A phenylalanine on a strand of the target lies among all three CDR loops of a 121-residue nanobody (VHH) binder. The target is an HPr-rel-A system PqqD family protein from the Bacteroidota/Chlorobiota group, and the site runs from its strands onto neighboring helices. All structures and binding outcomes here are computed predictions, not experimental measurements.

Target sequence: MPTLKIKTDIAISDTGFVFIPSTGDSFSVNPMGAELINLIKQGKQVDDIKKKILSSYTIDPATFEKDYYDFVRQLKQYNLLTEK

Starting binder: QWQLVESGGGLVQAGGSLRLSCTASGFIFSIYAFGWYRQTAGNEREWVAFIFDDGTAFYADSVEGRFTISRDNAKNTVYLQMNSLKPEDTAVYYCAARVASSRLLSRPLYWGQGTPVTVSS

In silico complex, binder last:
């Protein structure tokens, strides 16, 4: 699977608020969502991201898989992501 | 039960100033982010200004330099200071709150009822 990248500047507070200055869109993330964004920024591959989260959190793997792809879809709707 | 109440709107001549207030109740105010939005008849709401819980502020290009968003956590109030008002600033102004997410990503905003602002030429 290709590596995802954040393709525009976004502002993220320490408490999980996200703001996109180019569009005025905003959303919030929980701590797992913030970690997902940071792992994507680090250039981690999808399989490594999933492995890291499943090792760090008590979550059903099938539930996480569904939630992860929904999360990525939402970031794409904000035009925040690209693949390489 | 949460509530957001905007106030401070009214009629003002071009070049004038107004300060809008948004008072929150039923919230732990200090952990929310807030925004001001505006809407003219027949159009979608547009973003005006946004402020994080830590006070970091952002502005739409059309108002930058003229408007200032601020927060007073002790009074549970967000302000929008509007200077050098123009007729195109005429709109209903809405306060909105962004809650911290219990999910990976949360999109909904909590909205106030709005306060009308009219800027006459």
């Amino acid at each position: 699977m290709p590596t995802l990248k954040i393709k525009t500047d976004i502002a993220i507070s320490d408490t999980g608020f996200v703001f996109i200055p180019s569009t005025g869109d905003s959303f919030s993330v929980n701590p797992m969502g913030a970690e997902l964004i940071n792992l994507i920024k680090q250039g981690k591959q999808v399989d490594d991201i999933k492995k890291k989260i499943l090792s760090s959190y008590t979550i059903d793997p099938a539930t996480f898989e569904k939630d992860y792809y929904d999360f990525v879809r939402q970031l794409k709707q904000y035009n925040l992501l690209t693949e390489k | 039960q949460w509530q957001l109440v905007e106030s401070g709107g009214g009629l003002v001549q071009a070049g004038g100033s107004l300060r809008l207030s948004c008072t929150a109740s039923g919230f732990i105010f200090s952990i929310y982010a807030f925004g001001w939005y505006r809407q003219t008849a027949g159009n979608e709401r547009e973003w005006v200004a946004f402020i994080f819980d830590d006070g970091t502020a952002f502005y739409a290009d059309s108002v930058e330099g003229r408007f200032t968003i601020s927060r007073d956590n002790a009074k549970n109030t967000v302000y929008l200071q509007m200077n050098s008002l123009k007729p195109e600033d005429t709109a209903v102004y809405y306060c909105a709150a962004r809650v911290a997410s219990s999910r990976l990503l949360s999109r909904p905003l909590y909205w106030g009822q709005g306060t009308p602002v009219t800027v006459s030429s």

Numbering is sequential along each chain, with no antibody scheme. Every replacement is in the binder, and each variant is built on and compared with the running best, initially the starting binder.

The A33Y variant is predicted to bind the target far less tightly than the running best. Ala33, in CDR1, rests against that central phenylalanine, the target's Phe17. With tyrosine the binder has no reliable placement, plausibly because a ring cannot fit where a methyl group sits.

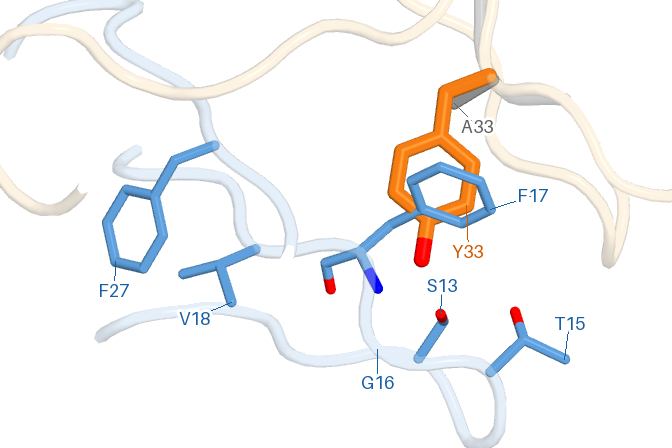
A33Y overlaid on the earlier pose near target Thr15 and Phe17, with the old side chain gray, the new one orange and target residues blue. Dashes in these pictures mark polar contacts in a single prediction; the text goes by what most predictions agree on, which may be fewer bonds.

In the A33G, S101A variant, the binder's modelled hold on the target is much weaker. Glycine removes the methyl group that meets target Phe17, while alanine removes the hydroxyl of Ser101, a CDR3 residue lying against target Ser28 and Val29. The resulting complex is uncertain, and this variant alone cannot separate the two effects.

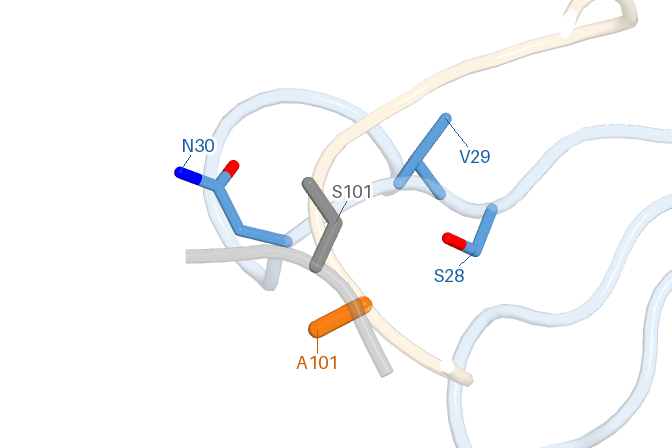
S101A overlaid on the earlier pose, with target Ser28, Val29 and Asn30.

The V99L variant's affinity is estimated to be far lower than that of the running best. Val99, in CDR3, hydrogen-bonds to target Ser28 through its backbone, and with leucine no dependable pose emerges. The longer side chain may prevent the loop from settling against the strand.

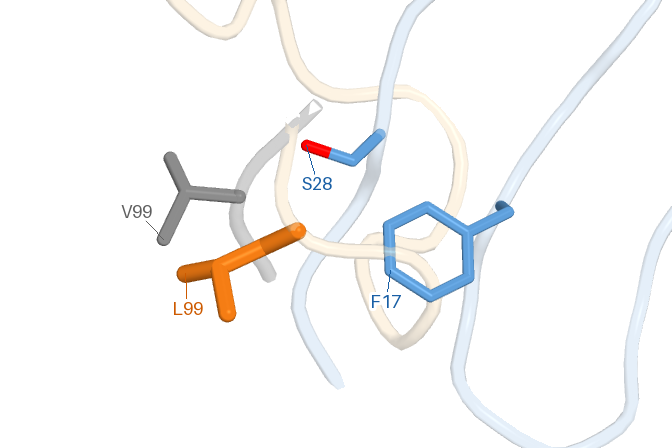
V99L overlaid on the earlier pose, with target Phe17 and Ser28.

Together, F50H and R98L greatly weaken predicted binding. Phe50, in CDR2, contacts target Phe19 and Ser26. Arg98, in CDR3, lies along target Phe17, Ser26 and Phe27 and hydrogen-bonds to both the backbone and side chain of Ser26. Histidine is smaller and more polar than phenylalanine, and leucine's side chain cannot hydrogen-bond, so either could explain why the binder no longer docks convincingly.

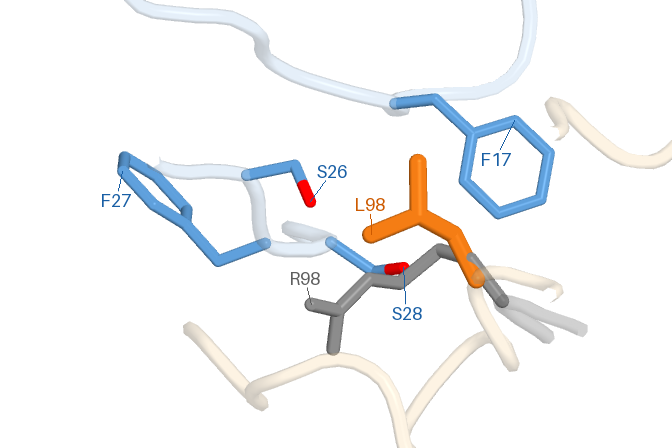
R98L with target Phe17, Ser26, Phe27 and Ser28.

As far as predicted binding goes, F52Y is highly detrimental. Phe52, in CDR2, nestles among target Ala11, Ser13, Phe17, Val18 and Phe19. Tyrosine adds only a hydroxyl, yet the binder's position becomes uncertain, suggesting that this mostly nonpolar patch lacks room or a partner for that group.

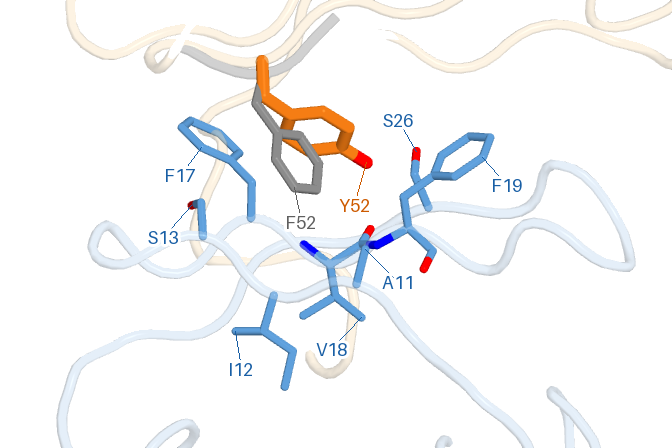
F52Y overlaid on the earlier pose, with target Ala11, Ser13, Phe17 and Phe19.

Combining S101D with L105F leaves the modelled complex about as stable as before. Asp101 only grazes target Ser28 and Asn30, giving up serine's closer fit. In CDR3, Leu105 touches target Phe27, Val29, Phe71 and Gln74; phenylalanine loses Val29 but reaches the helical Leu75 and Tyr78. Among other shifts, binder Arg103 loses a hydrogen bond to target Asn30. Gains and losses may cancel, and the starting binder remains the running best.

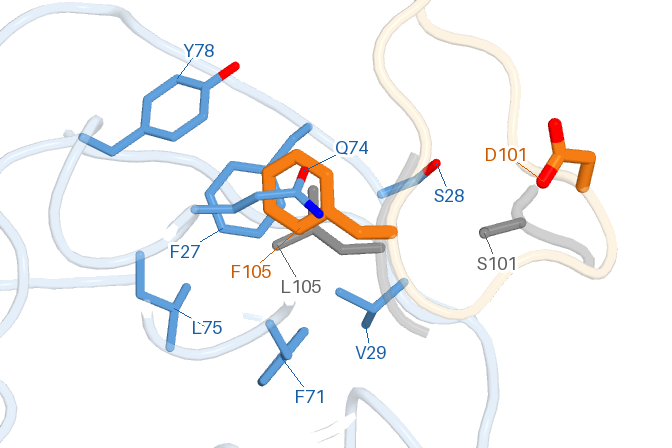
L105F and S101D with target Phe27, Ser28, Phe71, Leu75 and Tyr78.

The V99A variant is expected to bind more tightly than the running best, and it is carried forward. The backbone hydrogen bond to target Ser28 is the same before and after, so the contacts do not explain the gain. Alanine ranks above valine and leucine far below, which suggests that the loop sits best with little bulk here.

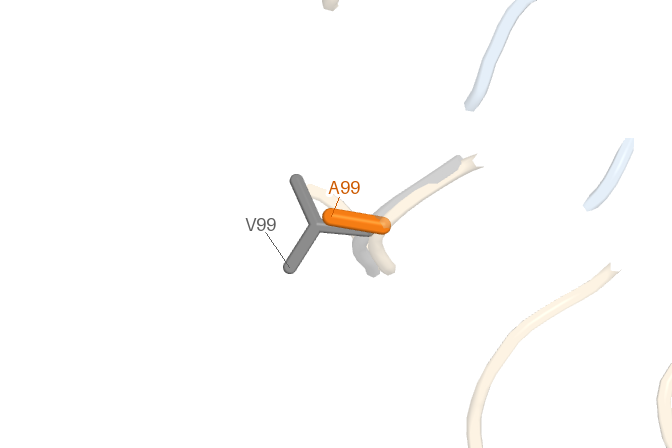
V99A, with no target residue close enough to be drawn.

In the S101G, S106D variant, the binder's predicted hold is weaker. Gly101 merely brushes target Ser28, Val29 and Asn30, while Asp106 keeps serine's backbone pairing with Ser28. Along CDR3, Ser102 and Leu104 lose backbone hydrogen bonds to target Asn30, and Arg107 loses its bond to target Gln77. Added flexibility, added charge or both may unsettle the loop.

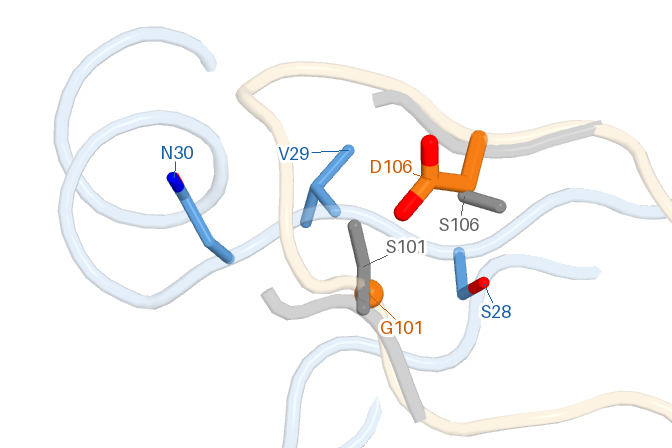
S101G and S106D with target Ser28, Val29 and Asn30.

The A100P variant's affinity is estimated to be higher than that of the running best. Ala100, in CDR3, hardly reaches target Phe17 and Ser28, whereas proline sits against Phe17. Proline rings pair well with aromatic faces and also restrict the backbone, and either property could help. A100P joins V99A in the running best.

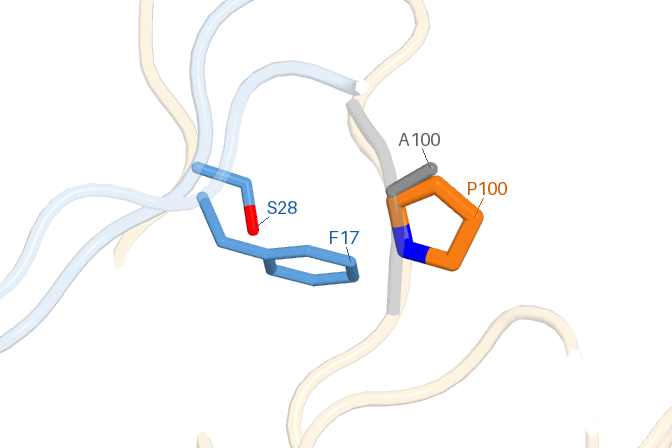
A100P with target Phe17 and Ser28.

S102Y leaves predicted binding essentially unchanged and is not kept. Serine and tyrosine both hydrogen-bond to target Asn30 through the CDR3 backbone. The ring adds no contact, which probably explains its small effect.

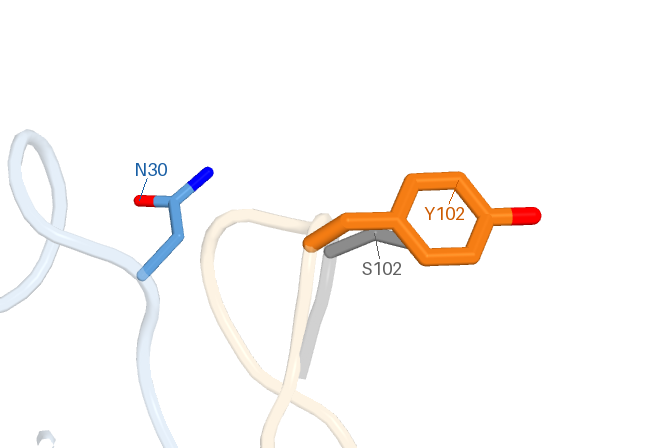
S102Y with target Asn30.

For modelled binding, F50I is severely detrimental. The binder's Phe50 lies against target Phe19 and Ser26, and isoleucine leaves no trustworthy pose. Hydrophobic character alone seems insufficient: a branched side chain may lack the reach and flat face of phenylalanine.

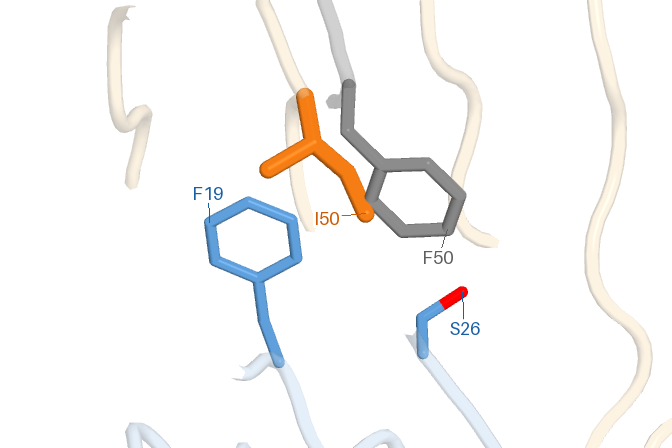
F50I with target Phe19 and Ser26.

F52L with R98L is computed to destabilize the complex. Leu52 only skims target Ser13 and Phe17, leaving most of phenylalanine's patch uncovered. Leu98 still meets target Phe17, Ser26 and Phe27, but without arginine's hydrogen bonds. Binder Arg107 also moves from target Gln77 and Tyr78 to Ser26. Both replacements give up interactions, so neither can take the blame alone.

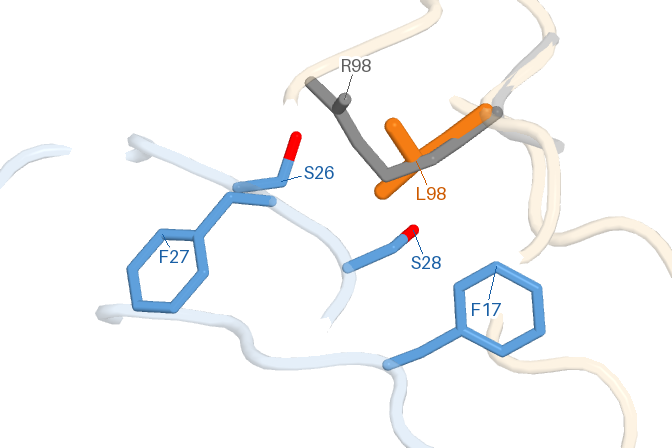
R98L beside target Phe17, Ser26 and Phe27.

The Y32V variant is predicted to bind about as tightly as the running best and is not retained. Either side chain at this CDR1 position makes only glancing contact with target Phe17, so the ring appears to contribute little. Binder Arg98 gains contact with target Ser28 without evident benefit.

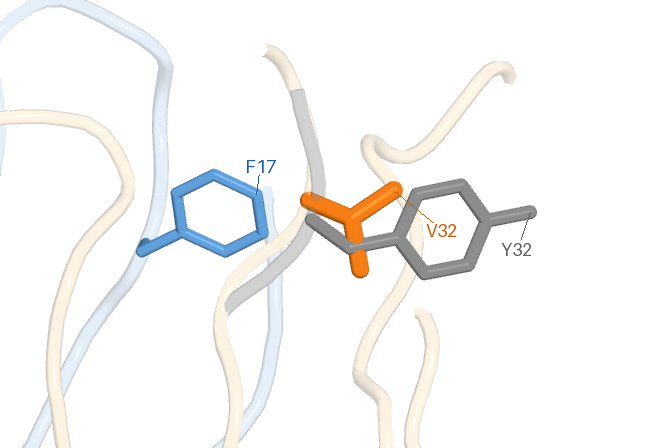
Y32V with target Phe17.

In the R107K variant, the binder's computed hold is about the same. Arg107 hydrogen-bonds to target Gln77 and Tyr78 and leans on Tyr78. Lysine keeps the bond to Gln77 and lies against Gln74 and Tyr78. Either long, positively charged side chain seems to suit this helix, and arginine stays.

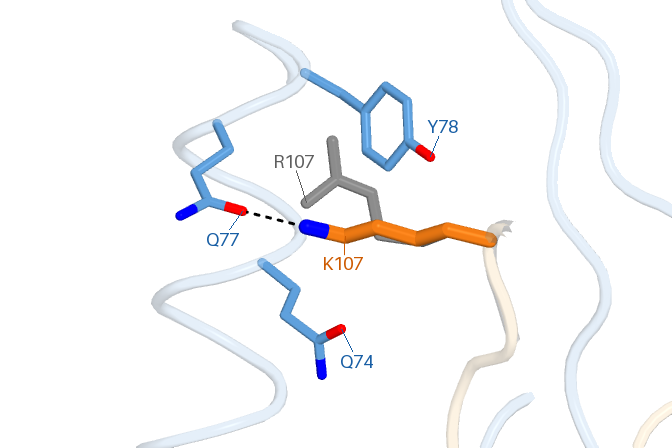
R107K with target Gln74, Gln77 and Tyr78.

The S101A variant's affinity is estimated to be close to that of the running best, which keeps serine. Alanine preserves the contacts with target Ser28 and Val29 and adds a backbone hydrogen bond to Ser28. The hydroxyl thus looks dispensable. This points to A33G as the likelier problem in the earlier pair, although the neighboring CDR3 residues have since changed.

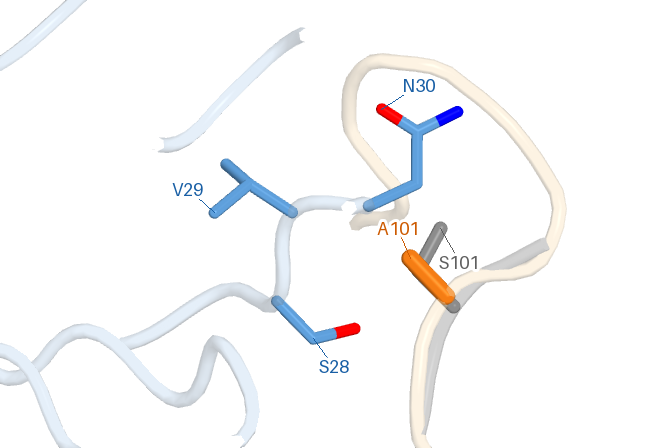
S101A with target Ser28, Val29 and Asn30.

I31V together with P108R strengthens predicted binding, and both are carried forward. Position 31, in CDR1, scarcely meets target Phe17 before or after, and position 108, in CDR3, has no persistent target contact as either residue. Binder Ser101 gains a backbone hydrogen bond to target Ser28. An indirect effect on loop shape is possible, but the replaced residues' own contacts do not explain the gain, and neither is tested alone.

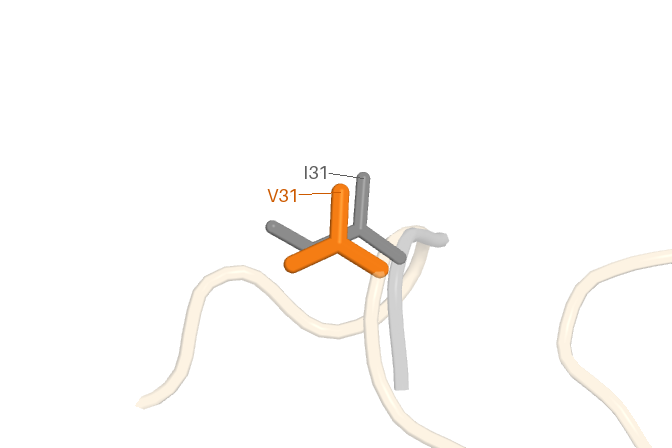
I31V, with no target residue near enough to be drawn.

As far as expected binding goes, R98K is detrimental. Lysine retains the contacts with target Phe17, Ser26 and Phe27, including the hydrogen bonds to Ser26, so no lost contact accounts for the drop. Arginine's broad, flat guanidinium group may fit this aromatic surface better than lysine's amine.

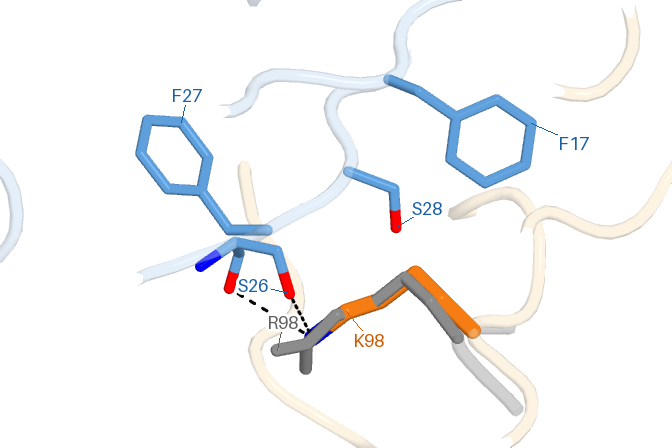
R98K with target Phe17, Ser26, Phe27 and Ser28.

A33W with S101F strongly destabilizes the modelled complex. Large rings replace Ala33, beside target Phe17, and Ser101, beside target Ser28 and Val29, and the binder cannot be placed reliably. Crowding at position 33 would agree with A33Y, though Phe101 may contribute too.

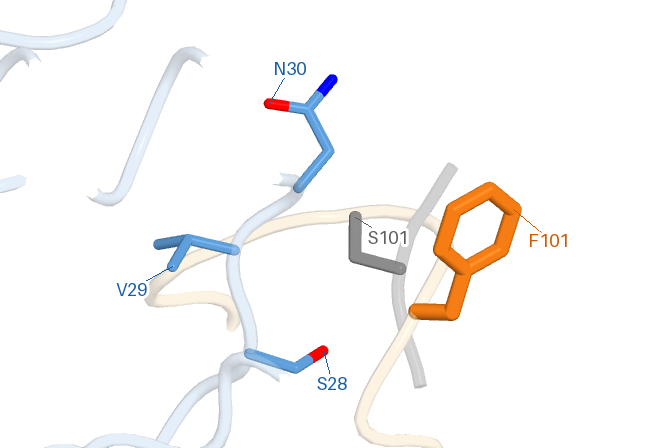
S101F overlaid on the earlier pose, with target Ser28, Val29 and Asn30.

The best design overall carries I31V, V99A, A100P and P108R. It ranks far above the starting binder in predicted binding, and its interface is modelled with confidence.

Final binder: QWQLVESGGGLVQAGGSLRLSCTASGFIFSVYAFGWYRQTAGNEREWVAFIFDDGTAFYADSVEGRFTISRDNAKNTVYLQMNSLKPEDTAVYYCAARAPSSRLLSRRLYWGQGTPVTVSS

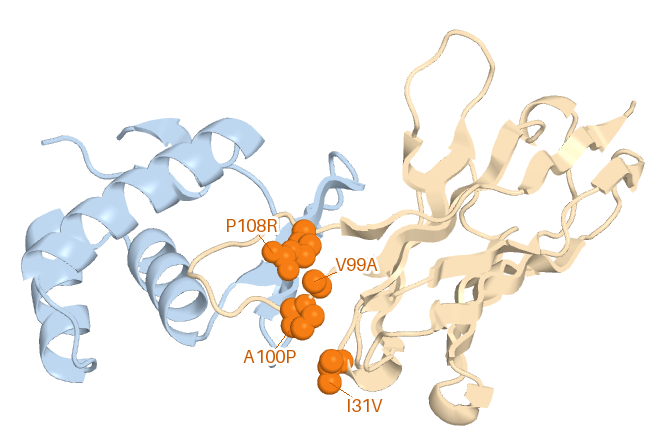
The whole final complex, with the target pale blue, the binder pale orange and the side chains that differ from the start as orange spheres.

Against this target, the predictions favor a close, largely nonpolar fit around its Phe17 and Phe19. The binder's Trp47, Phe50, Phe52 and Phe58 surround target Phe19, with phenylalanine the preferred residue among those tried at 50 and 52. Target Phe17 is best met by alanine at binder position 33, proline at 100 and arginine at 98, which also hydrogen-bonds to target Ser26. Binder Asp53 bonds to target Thr15 but, like Trp47 and Phe58, is not varied.

The predictions also favor a CDR3 whose backbone stays hydrogen-bonded to target Ser28 and Asn30, with alanine at binder position 99 and serine or alanine at 101. Toward the target's helices, the binder offers the unvaried Leu104, a hydrophobic side chain at 105 and arginine or lysine at 107. Val31 and Arg108 are favored as a pair, while positions 32 and 102 tolerate the replacements tried. The changes to avoid are added bulk at 33 or 99, isoleucine at 50, tyrosine at 52 and lysine at 98. Paired replacements also caution against glycine at 33 and against combinations that loosen the CDR3 backbone from target Asn30.